# Fitting a minibinder to a ribonuclease P protein

How does a small protein grip a surface crowded with flexible, charged side chains? On the ribonuclease P protein component from Nitrospiraceae, lysines, arginines and a few glutamates surround a patch of phenylalanine and valine. A binder covering this site displaces water, so the polar groups it buries need new partners.

Target sequence: MSDVSSRCPPVFLKKTEDFERVKREGKRITTRFFNVVSCRSGLGNPRVGIVVGRRLGNAVVRNRGKRIFRELVRHTYQNLLQDHDIVVFPKRPALELRHQRLQEIWTTTLISQELMFSPNPSCPPCQGGEMSVKRCVK

Starting 64-residue minibinder: NEERYEYSEEEYAMLDRFMDRNYEELRAEVMRQARERGEVLDDQWFELNFYILAWRVFTRLLLQ

Computed backbone of the complex, before any changes:
């Protein structure tokens, strides 16, 4: 019996032309823990690319970063908005977080950018008064 | 077609080593192409351009 949350495995970006399109057309989002570039694809499913470079660290650190973010994507894929390509650039501070904390930051960031729907609809985004705006950007 | 090639996890590890071993050549070419386009690359754009170039070159080598 499969669990309800694992309907579809994540689709990862694997083609040069897709990365080039995201570079050309994408909207950039910067955070302390990762950067994101996203754009509409016209396809019926979300697709995710994970880009690690020497800024993240040596080969061991880069491999760990890929693993961490693949797991992050796997856990949250069902909540990503359809018709979008998302490329994420992990930063070293993200690798020091507990997985739950990284997932909270990832989820909050993507919801605020309208790339993910809220997995908890009883807590609408940022309607609770004065604190609603200050953290969605950063 | 090089642009449609899908990497296994082992090939991703090989790509990472390829990027590391050829870093200076790939970096130089990324910067040359950006200059030709009049594009100023911040860190994020550099990493994306670097990944795209490395991917294209490495895939070409795999398919030879």
């Amino acid at each position: 019996m499969s669990d309800v949350s694992s309907r579809c495995p994540p689709v990862f970006l694997k083609k040069t032309e897709d990365f080039e399109r995201v570079k050309r057309e994408g909207k950039r989002i910067t955070t302390r823990f990762f950067n994101v570039v996203s754009c509409r694809s016209g396809l019926g499913n979300p697709r995710v690319g994970i880009v690690v470079g020497r800024r993240l660290g040596n080969a061991v650190v880069r491999n760990r970063g890929k693993r961490i973010f693949r797991e992050l994507v796997r856990h949250t894929y069902q909540n990503l908005l359809q018709d979008h390509d998302i490329v994420v650039f992990p930063k070293r501070p993200a690798l020091e977080l507990r997985h739950q904390r990284l997932q909270e930051i990832w989820t909050t960031t993507l919801i605020s950018q309208e790339l993910m729907f809220s997995p908890n609809p009883s807590c609408p985004p940022c309607q609770g008064g004065e604190m609603s705006v200050k953290r969605c950007v950063k | 077609n090089e642009e449609r090639y899908e990497y296994s996890e082992e090939e991703y590890a090989m790509l990472d080593r390829f990027m590391d071993r050829n870093y200076e050549e790939l970096r130089a070419e990324v910067m040359r192409q950006a200059r030709e386009r009049g594009e100023v690359l911040d860190d994020q754009w550099f990493e994306l351009n670097f990944y795209i170039l490395a991917w294209r070159v490495f895939t070409r080598l795999l398919l030879q």

Every structure and every effect on binding here comes from computation, not experiment. Each variant is made from the working design, the best so far, and compared with it.

## E3D/W45Q

The binder's loop residue Glu3 sits near the like charge of target Glu17, while Trp45, in helix 2, rests against target Lys23, Arg28 and Val37. Is binding preserved in the E3D/W45Q variant?

Prediction: Preserved and improved. Asp3 lies against target Thr16 and Glu17 and forms backbone-to-backbone hydrogen bonds with them, while Gln45 only grazes Arg28. The shorter acid may let the loop settle closer, though neither substitution can be credited alone. Both enter the working design.

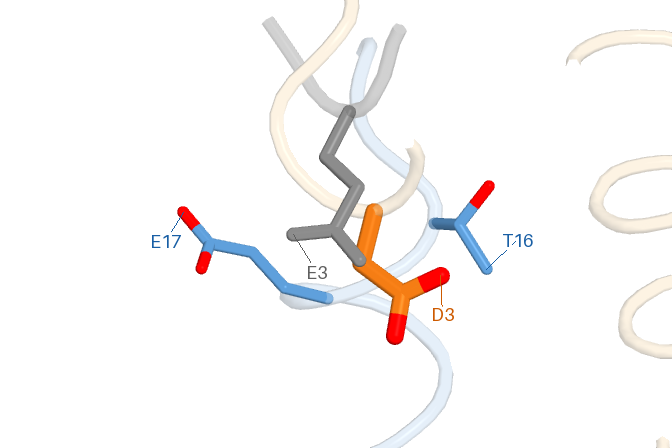
E3D, with the old side chain in gray, the new one in orange, and target Thr16 and Glu17 in blue. In every panel, a dashed line is a polar contact in that particular model; a bond that most other predictions lack is treated as absent in the text.

## D3N

Asparagine offers a neutral counterpart to binder Asp3, which pairs with the backbone of target Thr16 and Glu17. Does D3N represent an improvement in binding?

Prediction: No, a regression. Asn3 keeps only the backbone bond to Thr16, suggesting that aspartate positions this loop better despite their similar shapes. Asp3 stays.

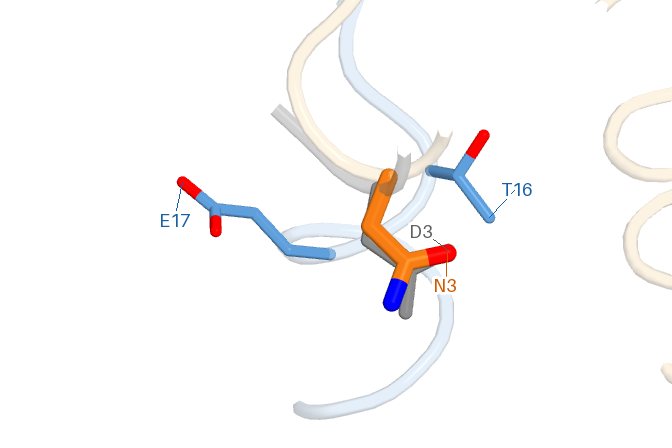
D3N beside target Thr16 and Glu17.

## L48N

Leu48, in binder helix 2, nestles among target Phe19, Lys23 and Phe89. Does L48N outperform the working design?

Prediction: No, it underperforms badly. The variant cannot be placed reliably on the target, so its contacts are unknown. A polar amide probably makes a poor partner for the aromatic rings, and Leu48 is kept.

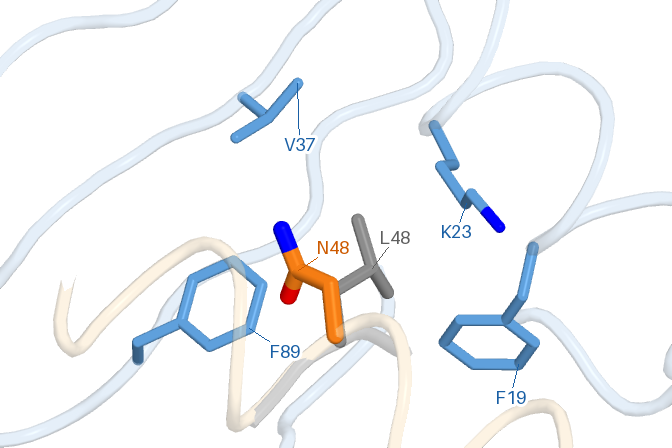
L48N laid onto the earlier design's pose, with target Phe19, Lys23, Val37 and Phe89.

## D20L/Q44Y

In binder helix 1, Asp20 forms a salt bridge with target Arg62. In helix 2, Gln44 hydrogen-bonds to target Arg28 and touches Phe89. Is D20L/Q44Y better, worse or the same for binding?

Prediction: Much worse. Leu20 scarcely reaches target Ala59 and Arg62, while Tyr44 lies against Arg28, Val37 and Phe89 without the hydrogen bond. The lost salt bridge is a plausible cause, but the tyrosine may share the blame. Neither is kept.

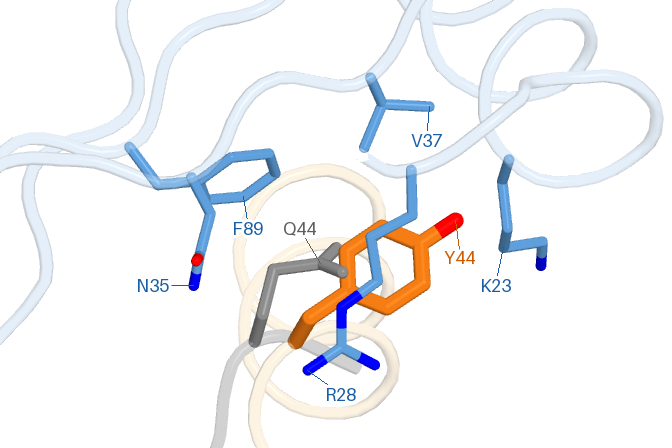
Q44Y among target Lys23, Arg28, Asn35, Val37 and Phe89.

## Y7M

The binder's loop residue Tyr7 makes only glancing contact with target Lys14. Is binding preserved in the Y7M variant?

Prediction: Preserved and greatly improved. Met7 forms a backbone-to-backbone hydrogen bond with Lys14. Tyrosine has the same backbone atoms, so the effect is presumably indirect: a flexible side chain may fit the loop more easily than a bulky ring. Met7 joins the working design.

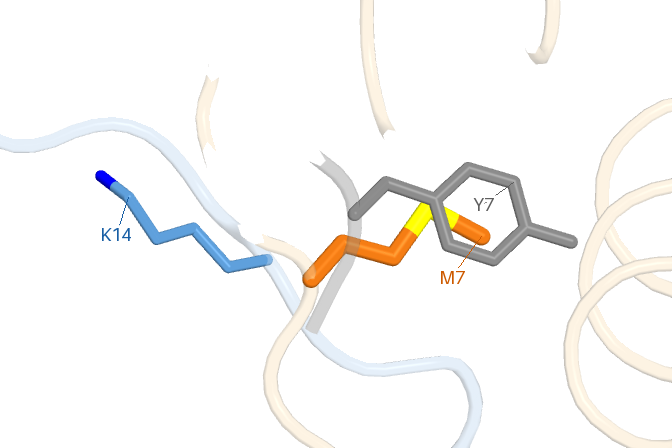
Y7M beside target Lys14.

## D3V

Binder Asp3 still pairs with the backbone of target Thr16 and Glu17, and leans on Thr16. Does D3V improve binding?

Prediction: No, a large regression. Val3 finds no stable contact, the binder's Met7 loses its bond to target Lys14, and its Arg56 leaves target Thr16. A branched, nonpolar residue seems to unsettle the loop, so Asp3 remains.

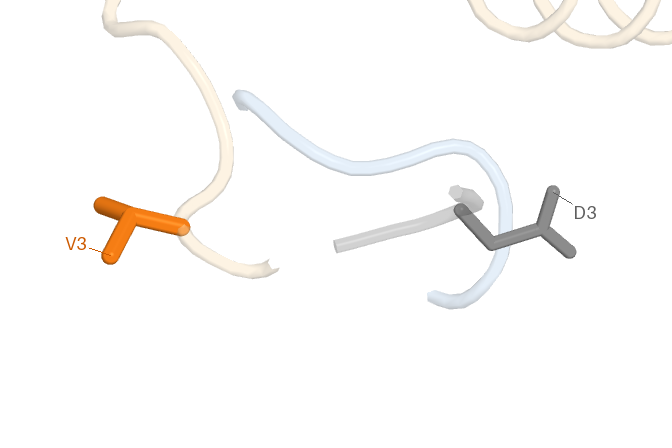
D3V, with the earlier binder laid onto the variant's pose.

## D3N/R56K

Binder Asp3 holds the backbone of target Thr16 and Glu17, while Arg56, in helix 2, touches Thr16 and forms a salt bridge with target Glu20. Does D3N/R56K outperform the working design?

Prediction: No, it underperforms. Asn3 keeps the backbone pairing and adds hydrogen bonding to Thr16, and Lys56 retains arginine's contacts, but binder Met7 loses its bond to target Lys14. The earlier D3N result makes asparagine the likelier cause, without clearing lysine. Neither is adopted.

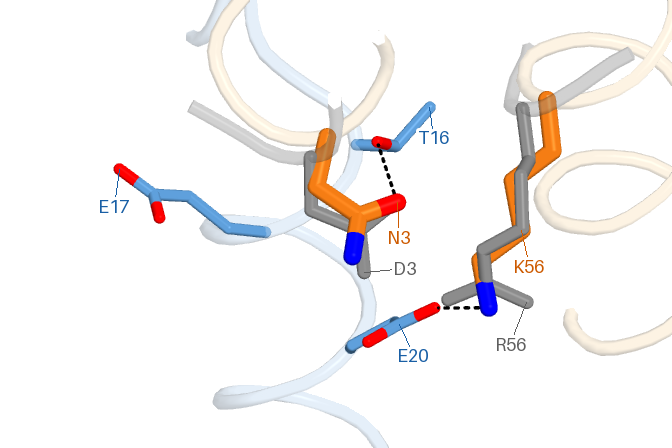
D3N/R56K with target Thr16, Glu17 and Glu20.

## W55R

Trp55, in binder helix 2, covers target Lys14, Lys15, Thr16 and Phe19 and hydrogen-bonds to Thr16. Is W55R better, worse or the same for binding?

Prediction: Better. Arg55 keeps the contacts with Thr16 and Phe19 and hydrogen-bonds to the Lys14 backbone, which probably suits a long hydrogen-bond donor. Binder Tyr12 also bonds to that backbone while Met7 lets go, so Met7's bond may not fully explain its earlier benefit. Arg55 is carried forward.

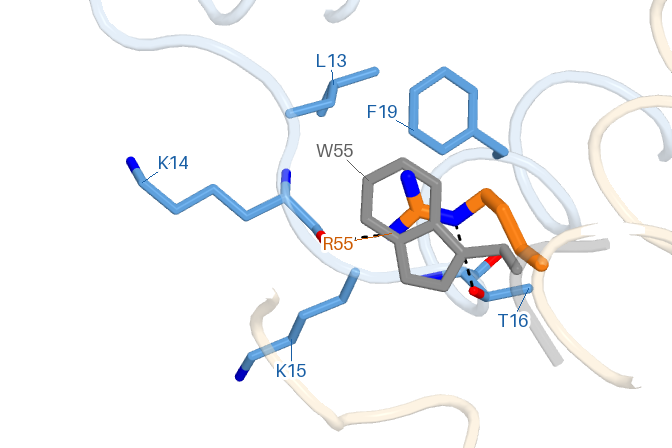
W55R among target Leu13, Lys14, Lys15, Thr16 and Phe19.

## Y12W/D16S

In binder helix 1, Tyr12 bonds to the backbone of target Lys14, and Asp16 forms a salt bridge with target Arg62. Is binding preserved in Y12W/D16S?

Prediction: Yes, essentially preserved. Trp12 rests on target Val52 and Lys66, and Ser16 hydrogen-bonds to Arg62. Binder Glu9 pairs with Lys66 and Met7 regains its backbone bond, perhaps offsetting the losses. The working design is unchanged.

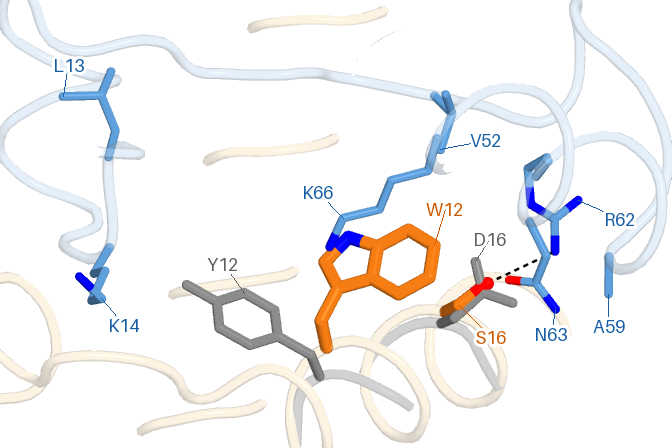
Y12W/D16S with target residues including Lys14, Val52, Arg62 and Lys66.

## L48F

Binder Leu48 sits against target Phe19, Lys23 and Phe89. Does L48F represent an improvement?

Prediction: No, binding is neither better nor worse. Phe48 keeps those neighbors and also reaches target Val22, Val37 and Val87. Taken with L48N, this suggests that nonpolar character matters more here than extra bulk. Leu48 stays.

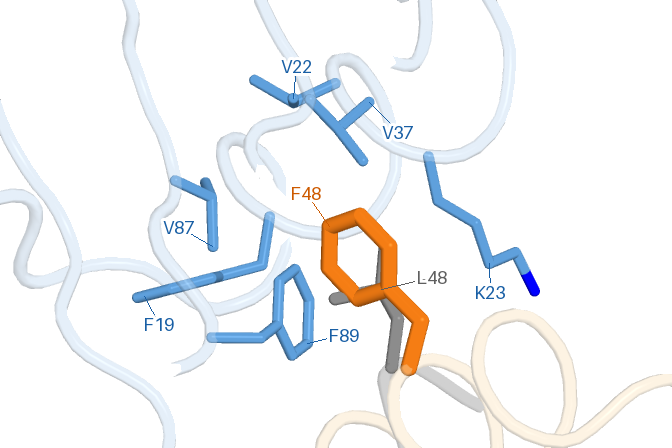
L48F among target Phe19, Val22, Lys23, Val37, Val87 and Phe89.

## Y23T/R55Q

Tyr23, in binder helix 1, leans on target Arg54. Binder Arg55 bonds to target Thr16 and the Lys14 backbone and touches Phe19. Does Y23T/R55Q outperform the working design?

Prediction: No, they perform alike. Thr23 only brushes Arg54, which gains a salt bridge with binder Asp16. Gln55 loses the packing but keeps the hydrogen bonds, suggesting that these matter more than a positive charge. Neither substitution is retained.

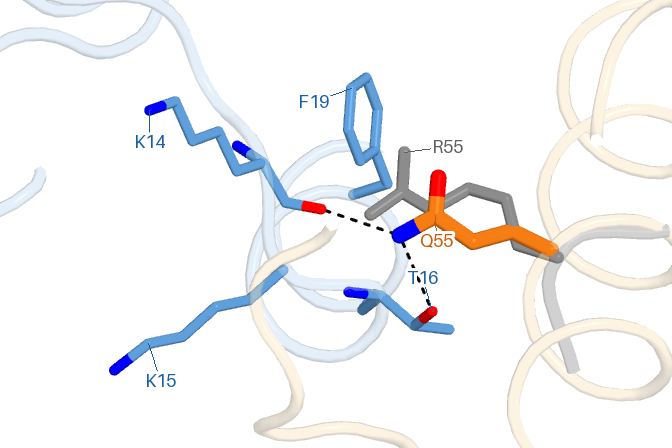
R55Q with target Lys14, Lys15, Thr16 and Phe19.

## N49D

Asn49, in binder helix 2, hydrogen-bonds to target Lys23. Is N49D better, worse or the same for binding?

Prediction: The same. Asp49 forms a salt bridge with Lys23, but binder Arg37 now sits near that lysine too, and their repulsion may cancel any gain. Asn49 remains.

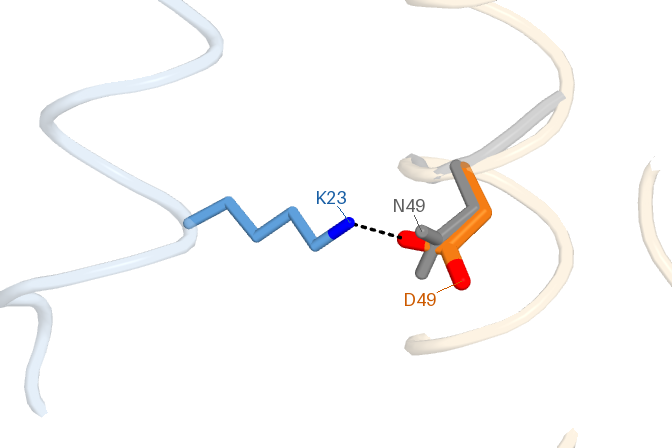
N49D beside target Lys23.

## E47L

Glu47, in binder helix 2, lies against target Phe89. Is binding preserved in the E47L variant?

Prediction: Yes, essentially preserved. Leu47 touches target Val51, Val52 and Gly53 as well as Phe89. However, binder Gln44 leaves target Val37 and binder Leu48 leaves target Phe19, so the packing may simply be redistributed. Glu47 is kept.

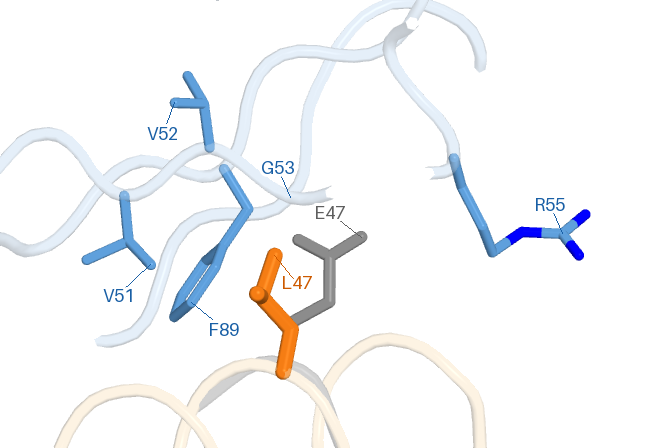
E47L among target Val51, Val52, Gly53, Arg55 and Phe89.

## R4H/Y51F

The binder's loop residue Arg4 forms a salt bridge with target Glu17, and Tyr51, in helix 2, rests on target Phe19 and Val51. Does R4H/Y51F improve binding?

Prediction: No, it is neither better nor worse. His4 touches and hydrogen-bonds to Glu17, while Phe51 keeps tyrosine's neighbors. The ring therefore seems more useful than its hydroxyl. The working design stands.

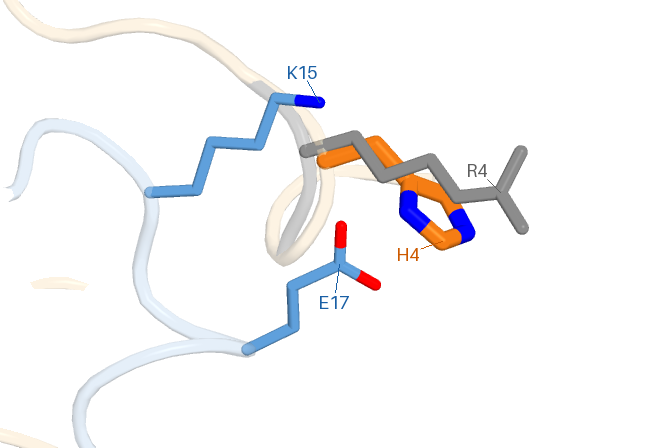
R4H beside target Lys15 and Glu17.

## Q44V

Binder Gln44 now spans target Arg28, Asn35, Val37 and Phe89. Does Q44V outperform the working design?

Prediction: No, the two perform alike. Val44 keeps all of these but Val37, and binder Asp16 gains a salt bridge with target Lys66. The amide appears dispensable, though Gln44 stays.

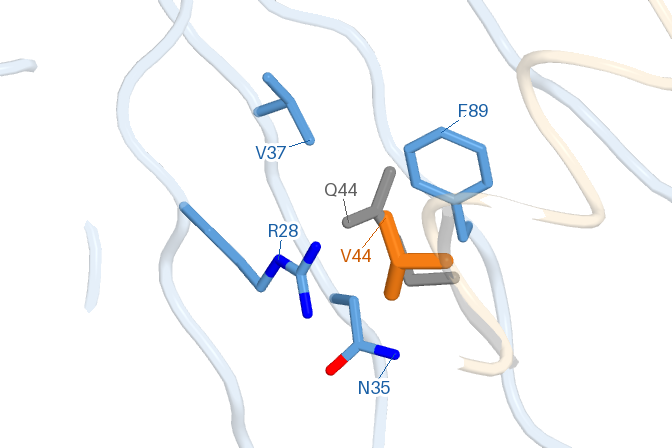
Q44V with target Arg28, Asn35, Val37 and Phe89.

## R55D

Binder Arg55 lies along target Thr16 and Phe19, bonding to Thr16 and the Lys14 backbone. Is R55D better, worse or the same for binding?

Prediction: Far worse. Asp55 retains only a hydrogen bond to Thr16, and the binder shifts: its Glu6 finds target Phe12, Arg70 and Arg74, while its Asp3 loses the backbone pairing. Unlike arginine or glutamine, aspartate is short and cannot donate to a backbone carbonyl, which may explain the difference. Arg55 is kept.

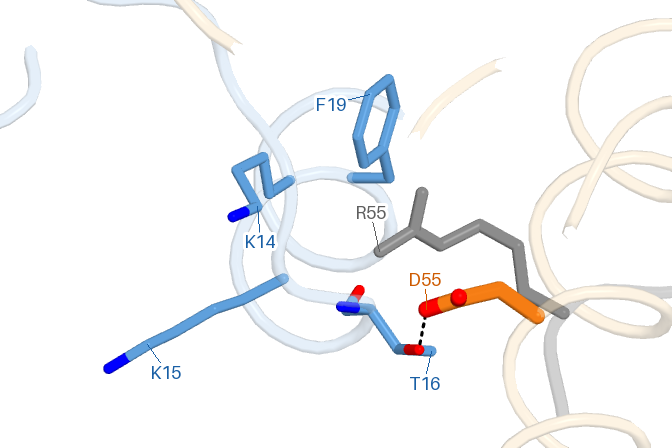
R55D with target Lys14, Lys15, Thr16 and Phe19.

## R4L

Binder Arg4 both lies against target Glu17 and pairs with its charge. Is binding preserved in the R4L variant?

Prediction: Yes, essentially preserved. Leu4 still touches Glu17 without a salt bridge, so that charge pair apparently adds little. The working design keeps Arg4.

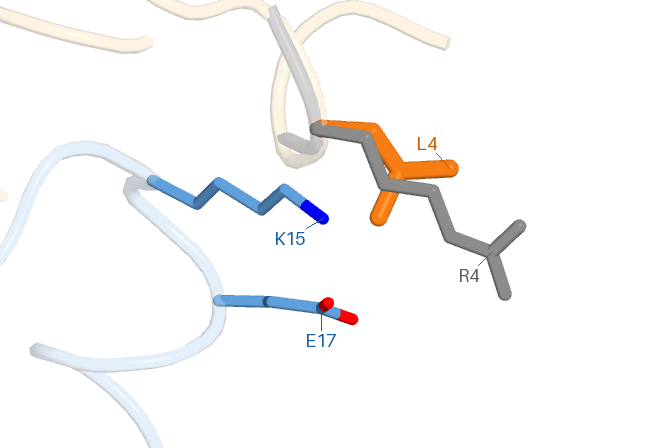
R4L beside target Lys15 and Glu17.

## R4N

Asparagine puts a short, neutral side chain where binder Arg4 meets target Glu17. Does R4N represent an improvement?

Prediction: No, binding is about the same. Asn4 merely skims target Lys15 and Glu17, suggesting that even the packing here is optional. Arg4 remains.

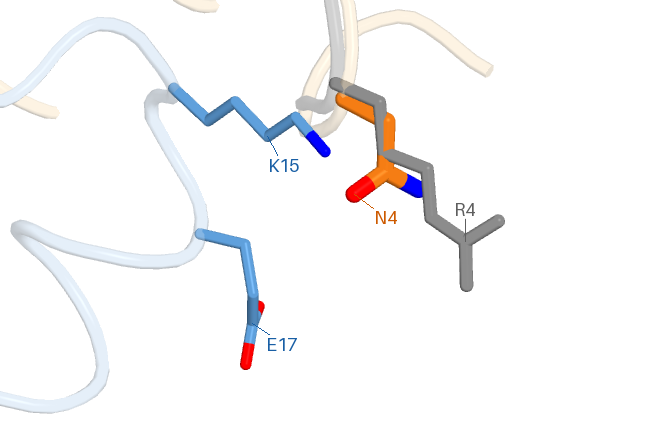
R4N beside target Lys15 and Glu17.

## What this target wants from a binder

The best design overall carries E3D/Y7M/W45Q/W55R. It is predicted to bind far better than the starting design, and its interface is modelled with confidence.

Final sequence: NEDRYEMSEEEYAMLDRFMDRNYEELRAEVMRQARERGEVLDDQQFELNFYILARRVFTRLLLQ

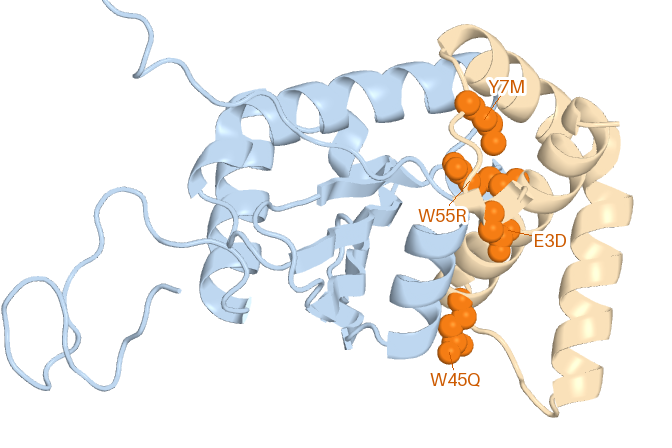
The final complex, with the target in pale blue, the binder in pale orange and the side chains that differ from the start as orange spheres.

The predictions favor a binder that hydrogen-bonds to the target's backbone between Lys14 and Glu17. Aspartate is the preferred residue at binder position 3, and methionine does much better than tyrosine at 7, for reasons the contacts only partly explain. Position 55 favors a long hydrogen-bond donor such as arginine, with glutamine apparently able to stand in.

They also favor nonpolar cover for target Phe19 and Phe89. Leucine or phenylalanine serves at binder position 48, flanked by Ile52 and an aromatic ring at 51. Around this patch, binder Asp16, Asp20, Asp42 and Asp43 pair with target arginines, and binder Arg56 with target Glu20, although none of these pairs is tested alone.

The choices to avoid are asparagine or valine at 3, a small polar residue such as asparagine at 48, aspartate at 55, and the D20L/Q44Y combination. Positions 4, 12, 16, 23, 47 and 49 tolerate the substitutions tried, as 44 does valine, but none of those variants improves predicted binding, even when it adds contacts.